Antibody variants against CcmA

The target is cell shape determination protein CcmA: MDRDDKIDSIIGKSTVINGDIKVDGATKIDGTVEGNITAKDSLIVGRDAVVKGTIVCKSAIIGGQVQGNVTAHEIVELQSGARVAGDIVCKGIIIKDGVFFEGNCRMSQKTKEKQEK

The starting antibody Fv, numbered sequentially along each chain: VH: EVQLVESGGGLVQPGGSLRLSCAASGFTFSSYAMNWVRQAPGKGLEWVGQIFNKTQSYTTHYAESVKGRFTISRDDSKNSLYLQMNSLKTEDTAVYYCARTAKLDRGLDYWGQGTTVTVSS VL: DIVMTQTPLSLSVTPGQPASISCKSSQSFFDITLSDFLNWVLQKPGQSPQRLIYWASNRASGVPDRFSGSGSGTDFTLKISRVEAEDVGVYYCMQSLDNPTFGQGTKLEIK

Co-folded model of the target and the binder:
Amino acid sequence: MDRDDKIDSIIGKSTVINGDIKVDGATKIDGTVEGNITAKDSLIVGRDAVVKGTIVCKSAIIGGQVQGNVTAHEIVELQSGARVAGDIVCKGIIIKDGVFFEGNCRMSQKTKEKQEK
Amino acid sequence: EVQLVESGGGLVQPGGSLRLSCAASGFTFSSYAMNWVRQAPGKGLEWVGQIFNKTQSYTTHYAESVKGRFTISRDDSKNSLYLQMNSLKTEDTAVYYCARTAKLDRGLDYWGQGTTVTVSS
Amino acid sequence: DIVMTQTPLSLSVTPGQPASISCKSSQSFFDITLSDFLNWVLQKPGQSPQRLIYWASNRASGVPDRFSGSGSGTDFTLKISRVEAEDVGVYYCMQSLDNPTFGQGTKLEIK
């Protein structure tokens, strides 16, 4: 319980990372990442952020652009204006109005059946 | 009916270059991510890299052992996948397979027959 | 990278007897997620690899029901209920959660 609600890491809007990122704590990305992201906790992809690569996390709130696959242990939320090109695997997905999503979505809690919004 | 046919293998000296091709048929090539996997003589399978489709901006990923030396590309109009290998080492000697990424499970559901690359003095 | 470790590396089985191959991953981060990306691949002598199992337990098209996959978390098992001569080859587990990685392979031979 101690730090699940706190952001441990912030990658700022003007930052560009060419490489893979592994973090234990909750992380917000407002910049550009070209590489794979593994987060043991929640991941926030800010409205101006661009991620080119695979995301593996506990949960995700995506307001920006993701070009790659997303795998979350729990919930993925796509906020208005988000653009995701790739496949999403999660326990549940929330897609707000005004999202561009091109790809497939599969709910991992039941492997025999997909759930889409 | 899905077919993947590799070509371009051969004998090359250390430090040399070689370009492999994989011709695809029997499916909509442009909608699938594609992979290269290799197998050194008498050894196991080693993933080399992947290229995503156009919707994912043809993003590429590589095994650490080949980063900076190998480049994966594709030409969707020719249903073709390519592997450009530069600065070849003797440990790159292997049979090279192309393989298709299955949608949703992301496994490798179809494999080609392979092409042999030998890097030796 | 996620390391996949197979045991045994070699297996010699009398025809009609069962066989079992273990695969363990170095990553325990997303237990149920790895099951969704755990594959088994067979390479028969002189042939290219072919997929047997995906989603840890789902047989690919054309794979006989004597093959079964199971497991969760970081521990997975491929079982062959009755080994036949056509089952000889090298079996690989493979994860596709991240950049794909293979186990070392298990060579299955007939006694």

Every structure and outcome here is a computed prediction, not an experimental measurement.

1. Heavy-chain R106N replaces an arginine touching target Asn69, Thr71 and Asp87, and light-chain N99H replaces an asparagine grazing target Asn36. Would this mutant lose grip on the target? No, its predicted grip stays about the same, and the start remains the current lead. His99 still grazes target Asn36. New hydrogen bonds, from heavy-chain Asn106 to target Asn69 and from the heavy-chain Leu104 backbone to target Asp87, may offset the arginine's loss.

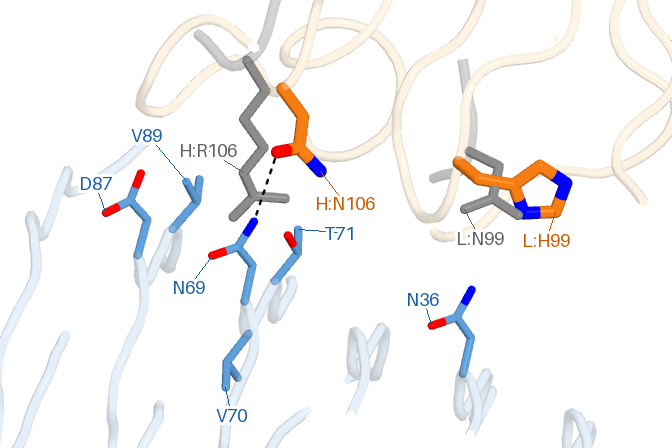
Heavy-chain R106N and light-chain N99H, with old side chains gray, new ones orange, and target residues including Asn36, Asn69 and Thr71 blue. Only one of the repeated predictions is pictured each time, with dashes for its possible hydrogen bonds; only those that persist from model to model count as bonds in the text.

2. Light-chain Phe30 rests against target Val56, Lys58 and His73. Does F30L weaken or strengthen binding? Neither; predicted binding is about steady, and the substitution is not kept. Leucine meets target Thr38, Lys40 and Val56, apparently trading one patch for a comparable one.

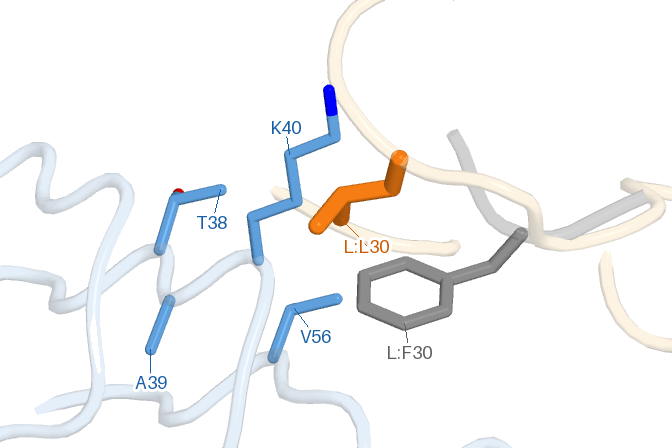
Light-chain F30L near target Thr38, Lys40 and Val56, with the old binder laid onto the new pose.

3. Heavy-chain T59W replaces a threonine skimming target Gln67, and light-chain F30W replaces the phenylalanine on target Val56, Lys58 and His73. Would this mutant outcompete the current lead? Yes, it is predicted to, and both substitutions carry forward. Trp59 lies against target Glu34 and Lys52, and Trp30 against target Lys40, Cys57, Lys58 and His73. Broad rings probably suit the lysines' long carbon stems, though this pairing cannot apportion the credit.

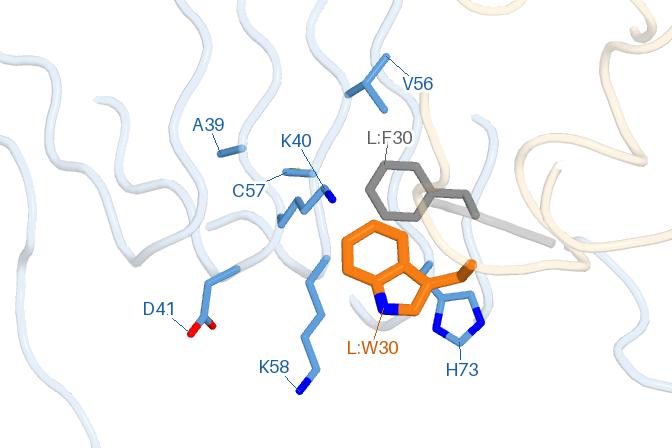
Light-chain F30W among target Lys40, Cys57, Lys58 and His73.

4. Light-chain Trp55 lies against target Arg106. Would W55E loosen the antibody's grip? Yes, the predicted grip loosens greatly, so tryptophan stays. The mutant cannot be placed reliably, leaving its contacts unknown. An aromatic face may suit this arginine better than an opposite charge does.

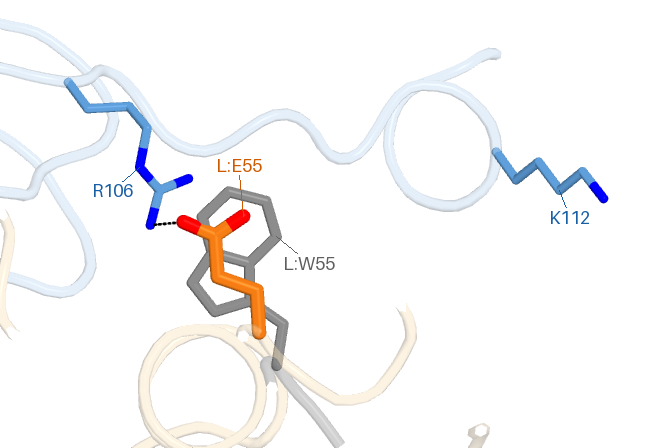
Light-chain W55E beside target Arg106 and Lys112.

5. Heavy-chain Thr55 hydrogen-bonds to target Glu102, while light-chain Trp55 meets target Arg106. Does pairing heavy-chain T55Y with light-chain W55D weaken or strengthen binding? It sharply weakens predicted binding, and neither is kept. No trustworthy pose emerges. Again swapping the tryptophan for an acid could be explanation enough, so the tyrosine's own effect is unknown.

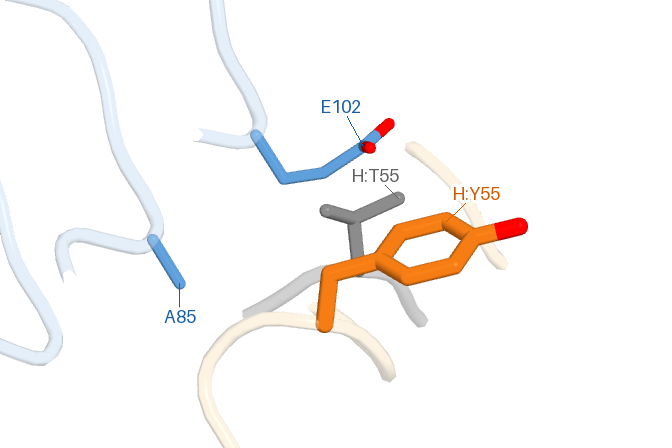
Heavy-chain T55Y beside target Ala85 and Glu102.

6. Light-chain Ile32 brushes target His73, Ser108 and Lys110. Would the I32D mutant outcompete the current lead? Yes, by a wide predicted margin, and it takes over. Asp32 makes no stable target contact, so direct contacts do not explain the gain. An acid may suit a spot near target Lys110 better than a hydrophobic group. Elsewhere, heavy-chain Leu104 gains contact with target Asp87 and Asn104.

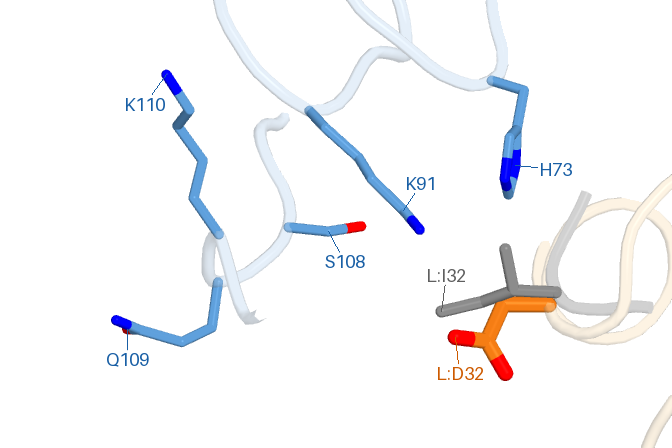
Light-chain I32D near target His73, Lys91 and Lys110.

7. Heavy-chain Trp59 covers target Glu34 and Lys52. If W59T restored the threonine, would the antibody lose grip? Yes, its modelled grip becomes far looser, and Trp59 stays. Threonine only grazes target Lys52, probably lacking the reach to cover this patch. This single reversal shows that the tryptophan matters in its own right.

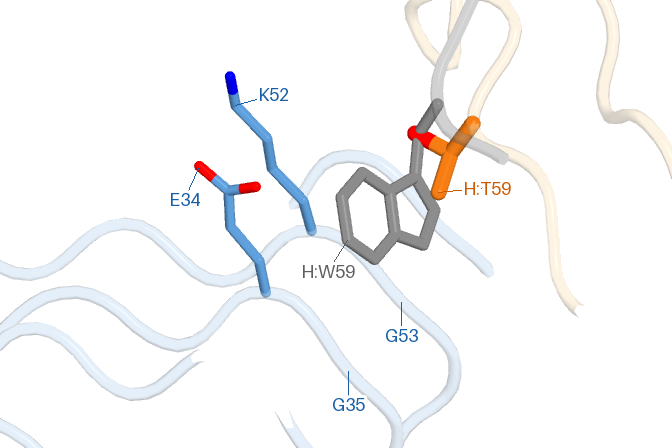
Heavy-chain W59T beside target Glu34 and Lys52.

8. Heavy-chain W59N replaces the ring on target Glu34 and Lys52, and light-chain L97W replaces a leucine on target Val56 and Thr71. Does the pair weaken or strengthen binding? It greatly weakens computed binding and is dropped. There is no dependable pose to inspect. Losing Trp59 is a likely cause, and extra bulk at light-chain position 97 may contribute.

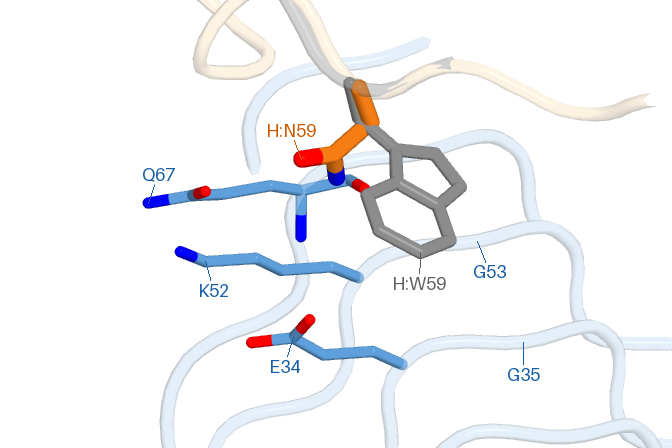
Heavy-chain W59N near target Glu34 and Lys52, with the mutant laid onto the earlier design's pose.

9. Light-chain Asp98 hydrogen-bonds to target Asn36. Would the D98L mutant beat the current lead to the target? Yes, it is expected to win comfortably, and it becomes the current lead. Leucine nestles against target Asn36 and Val56. Covering the nonpolar valine probably repays more than the lost hydrogen bond.

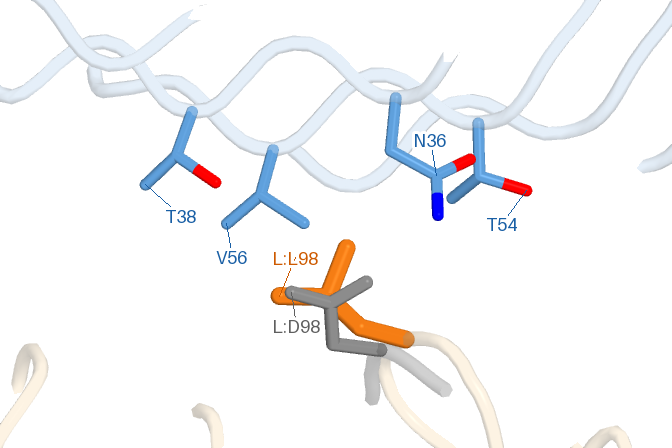
Light-chain D98L among target Asn36, Thr38, Thr54 and Val56.

10. Heavy-chain Phe52 sits on target Gly68. Would the F52L mutant lose grip? Yes, its predicted grip loosens, so phenylalanine stays. Leucine merely skims target Gln67. Glycine leaves the backbone exposed, and a flat ring likely covers it better than a branched side chain.

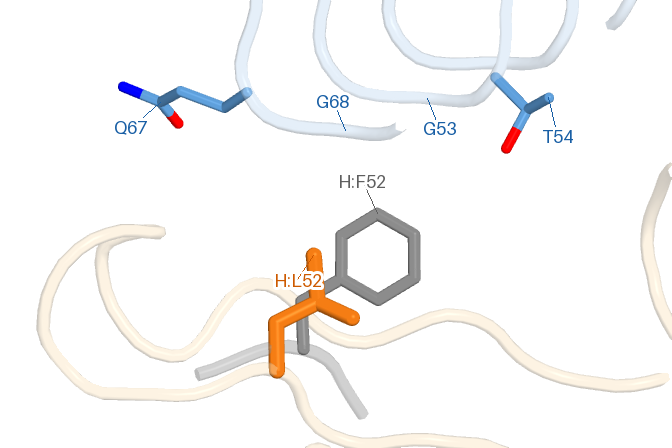
Heavy-chain F52L beside target Gln67 and Gly68.

11. Heavy-chain Ser57 hydrogen-bonds to target Gln67. Does S57Y weaken or strengthen binding? It weakens predicted binding severely and is set aside. Tyrosine leans on that glutamine without the bond, and hydrogen bonds to target Ala85 and Asp87 disappear elsewhere. The position seems to favor a small polar group.

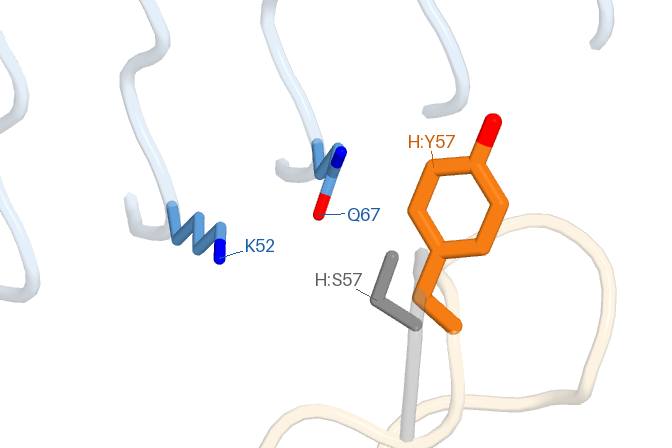
Heavy-chain S57Y beside target Lys52 and Gln67.

12. Heavy-chain S57I replaces the serine bonded to target Gln67, and light-chain L98I reshapes the side chain on target Asn36 and Val56. Would this mutant outcompete the current lead? No, it is predicted to lose heavily, and neither substitution is kept. Both isoleucines retain their predecessors' partners, but the serine's hydrogen bond is gone. That loss is the likelier cause, echoing S57Y, although L98I is not tested alone.

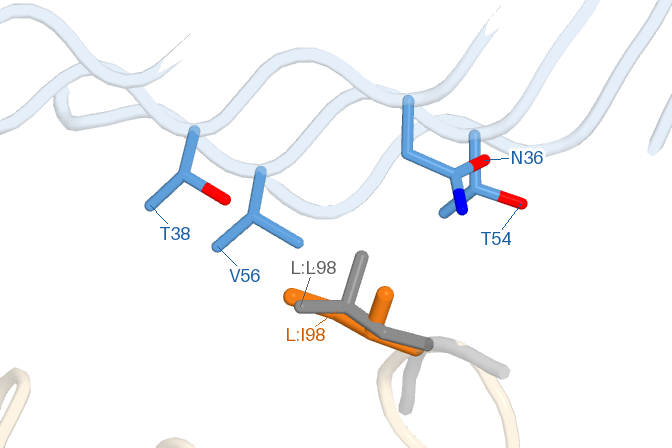
Light-chain L98I beside target Asn36 and Val56.

13. Light-chain Leu97 touches target Val56 and Thr71. Would L97F cost the antibody grip? Yes, the modelled grip slackens, and leucine stays. Phenylalanine keeps target Val56 but loses Thr71, while light-chain Leu98 loses its own contact with that valine. The larger ring probably disturbs a shared fit.

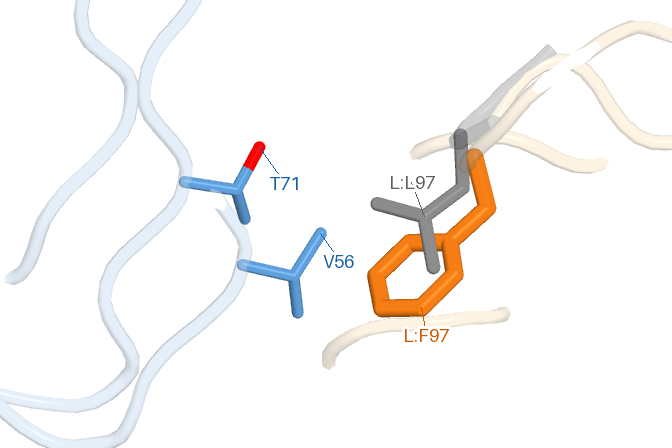
Light-chain L97F beside target Val56 and Thr71.

14. Heavy-chain L104Y replaces a leucine on target Asp87, Asn104, Cys105 and Arg106, and light-chain W30L replaces the ring on target Lys40, Cys57, Lys58 and His73. Does binding weaken or strengthen? It is predicted to weaken greatly, so the current lead stands. Tyr104 makes only a backbone hydrogen bond to target Arg106, and Leu30 touches only target Lys58. Both sites lose packing, and either could be responsible.

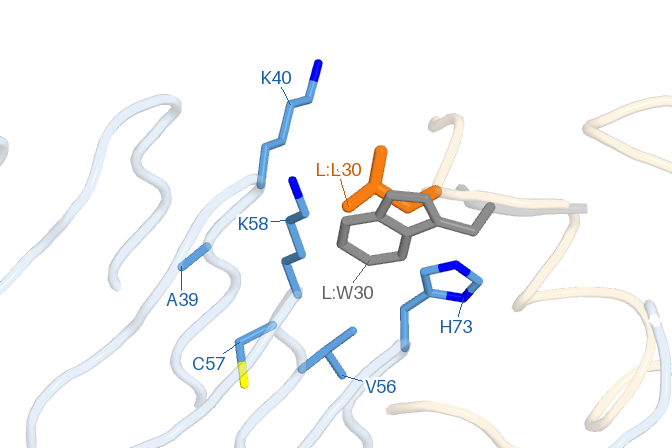
Light-chain W30L among target Lys40, Cys57, Lys58 and His73.

15. Heavy-chain Gln56 touches target Gln67 and bonds to the Ala85 backbone, while heavy-chain Arg106 touches target Asn69 and bonds to Val70 and Thr71. Would a mutant with Q56M and R106Q outcompete the current lead? No, it is expected to fall far behind and is dropped. Met56 rests on target Ala85 and Gly86, and Gln106 finds no lasting partner. Lost hydrogen bonds plausibly matter, but since R106N was tolerated in an earlier pairing, the arginine's loss cannot simply be blamed.

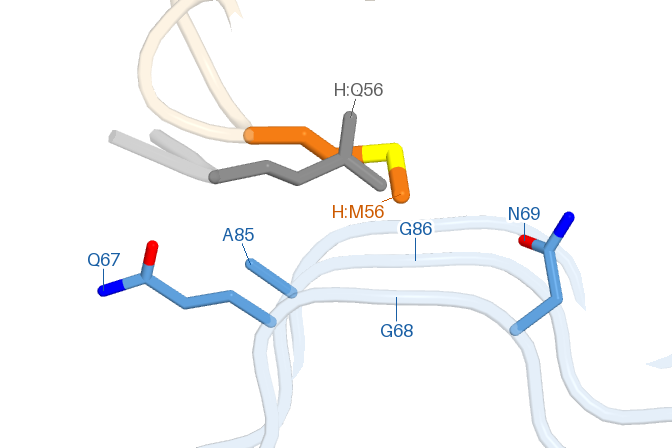
Heavy-chain Q56M near target Gln67, Ala85 and Gly86.

16. Light-chain Leu98 sits against target Asn36 and Val56. Would the L98S mutant lose grip? Yes, its predicted grip is far weaker, and leucine stays. Serine holds no consistent target contact, supporting the idea that this position needs nonpolar bulk and that merely removing the original charge is not enough.

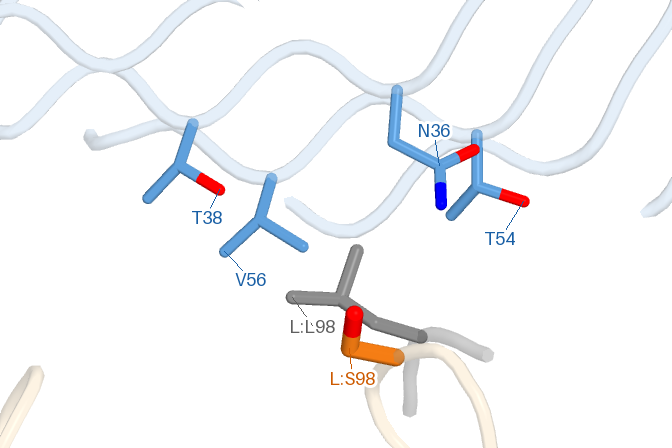
Light-chain L98S beside target Asn36 and Val56.

The best design overall is mutant 9, which carries heavy-chain T59W and light-chain F30W, I32D and D98L and is predicted to bind far better than the start.

Its sequence: VH: EVQLVESGGGLVQPGGSLRLSCAASGFTFSSYAMNWVRQAPGKGLEWVGQIFNKTQSYWTHYAESVKGRFTISRDDSKNSLYLQMNSLKTEDTAVYYCARTAKLDRGLDYWGQGTTVTVSS VL: DIVMTQTPLSLSVTPGQPASISCKSSQSFWDDTLSDFLNWVLQKPGQSPQRLIYWASNRASGVPDRFSGSGSGTDFTLKISRVEAEDVGVYYCMQSLLNPTFGQGTKLEIK

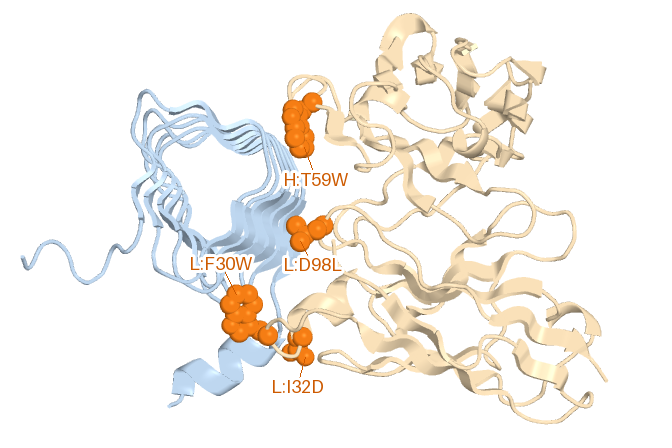
The final complex, with the target pale blue, the binder pale orange and side chains that differ from the start as orange spheres.

What does CcmA want from a binder? The predictions favor aromatic faces on its long charged side chains and exposed backbone: heavy-chain Trp59 on target Glu34 and Lys52, light-chain Trp55 on target Arg106, and heavy-chain Phe52 on target Gly68. Around target Val56 they favor leucines at light-chain positions 97 and 98. They also favor a small hydrogen-bonding residue, heavy-chain Ser57, at target Gln67, and aspartate over isoleucine at light-chain position 32, which touches target Lys110 in the final model. Light-chain Trp30 and heavy-chain Gln56, Leu104 and Arg106 also carry contacts, though their support comes only from paired substitutions.

The predictions argue against acids at light-chain position 55, small residues at heavy-chain 59, short polar residues at light-chain 98, and added bulk at heavy-chain 57 or light-chain 97.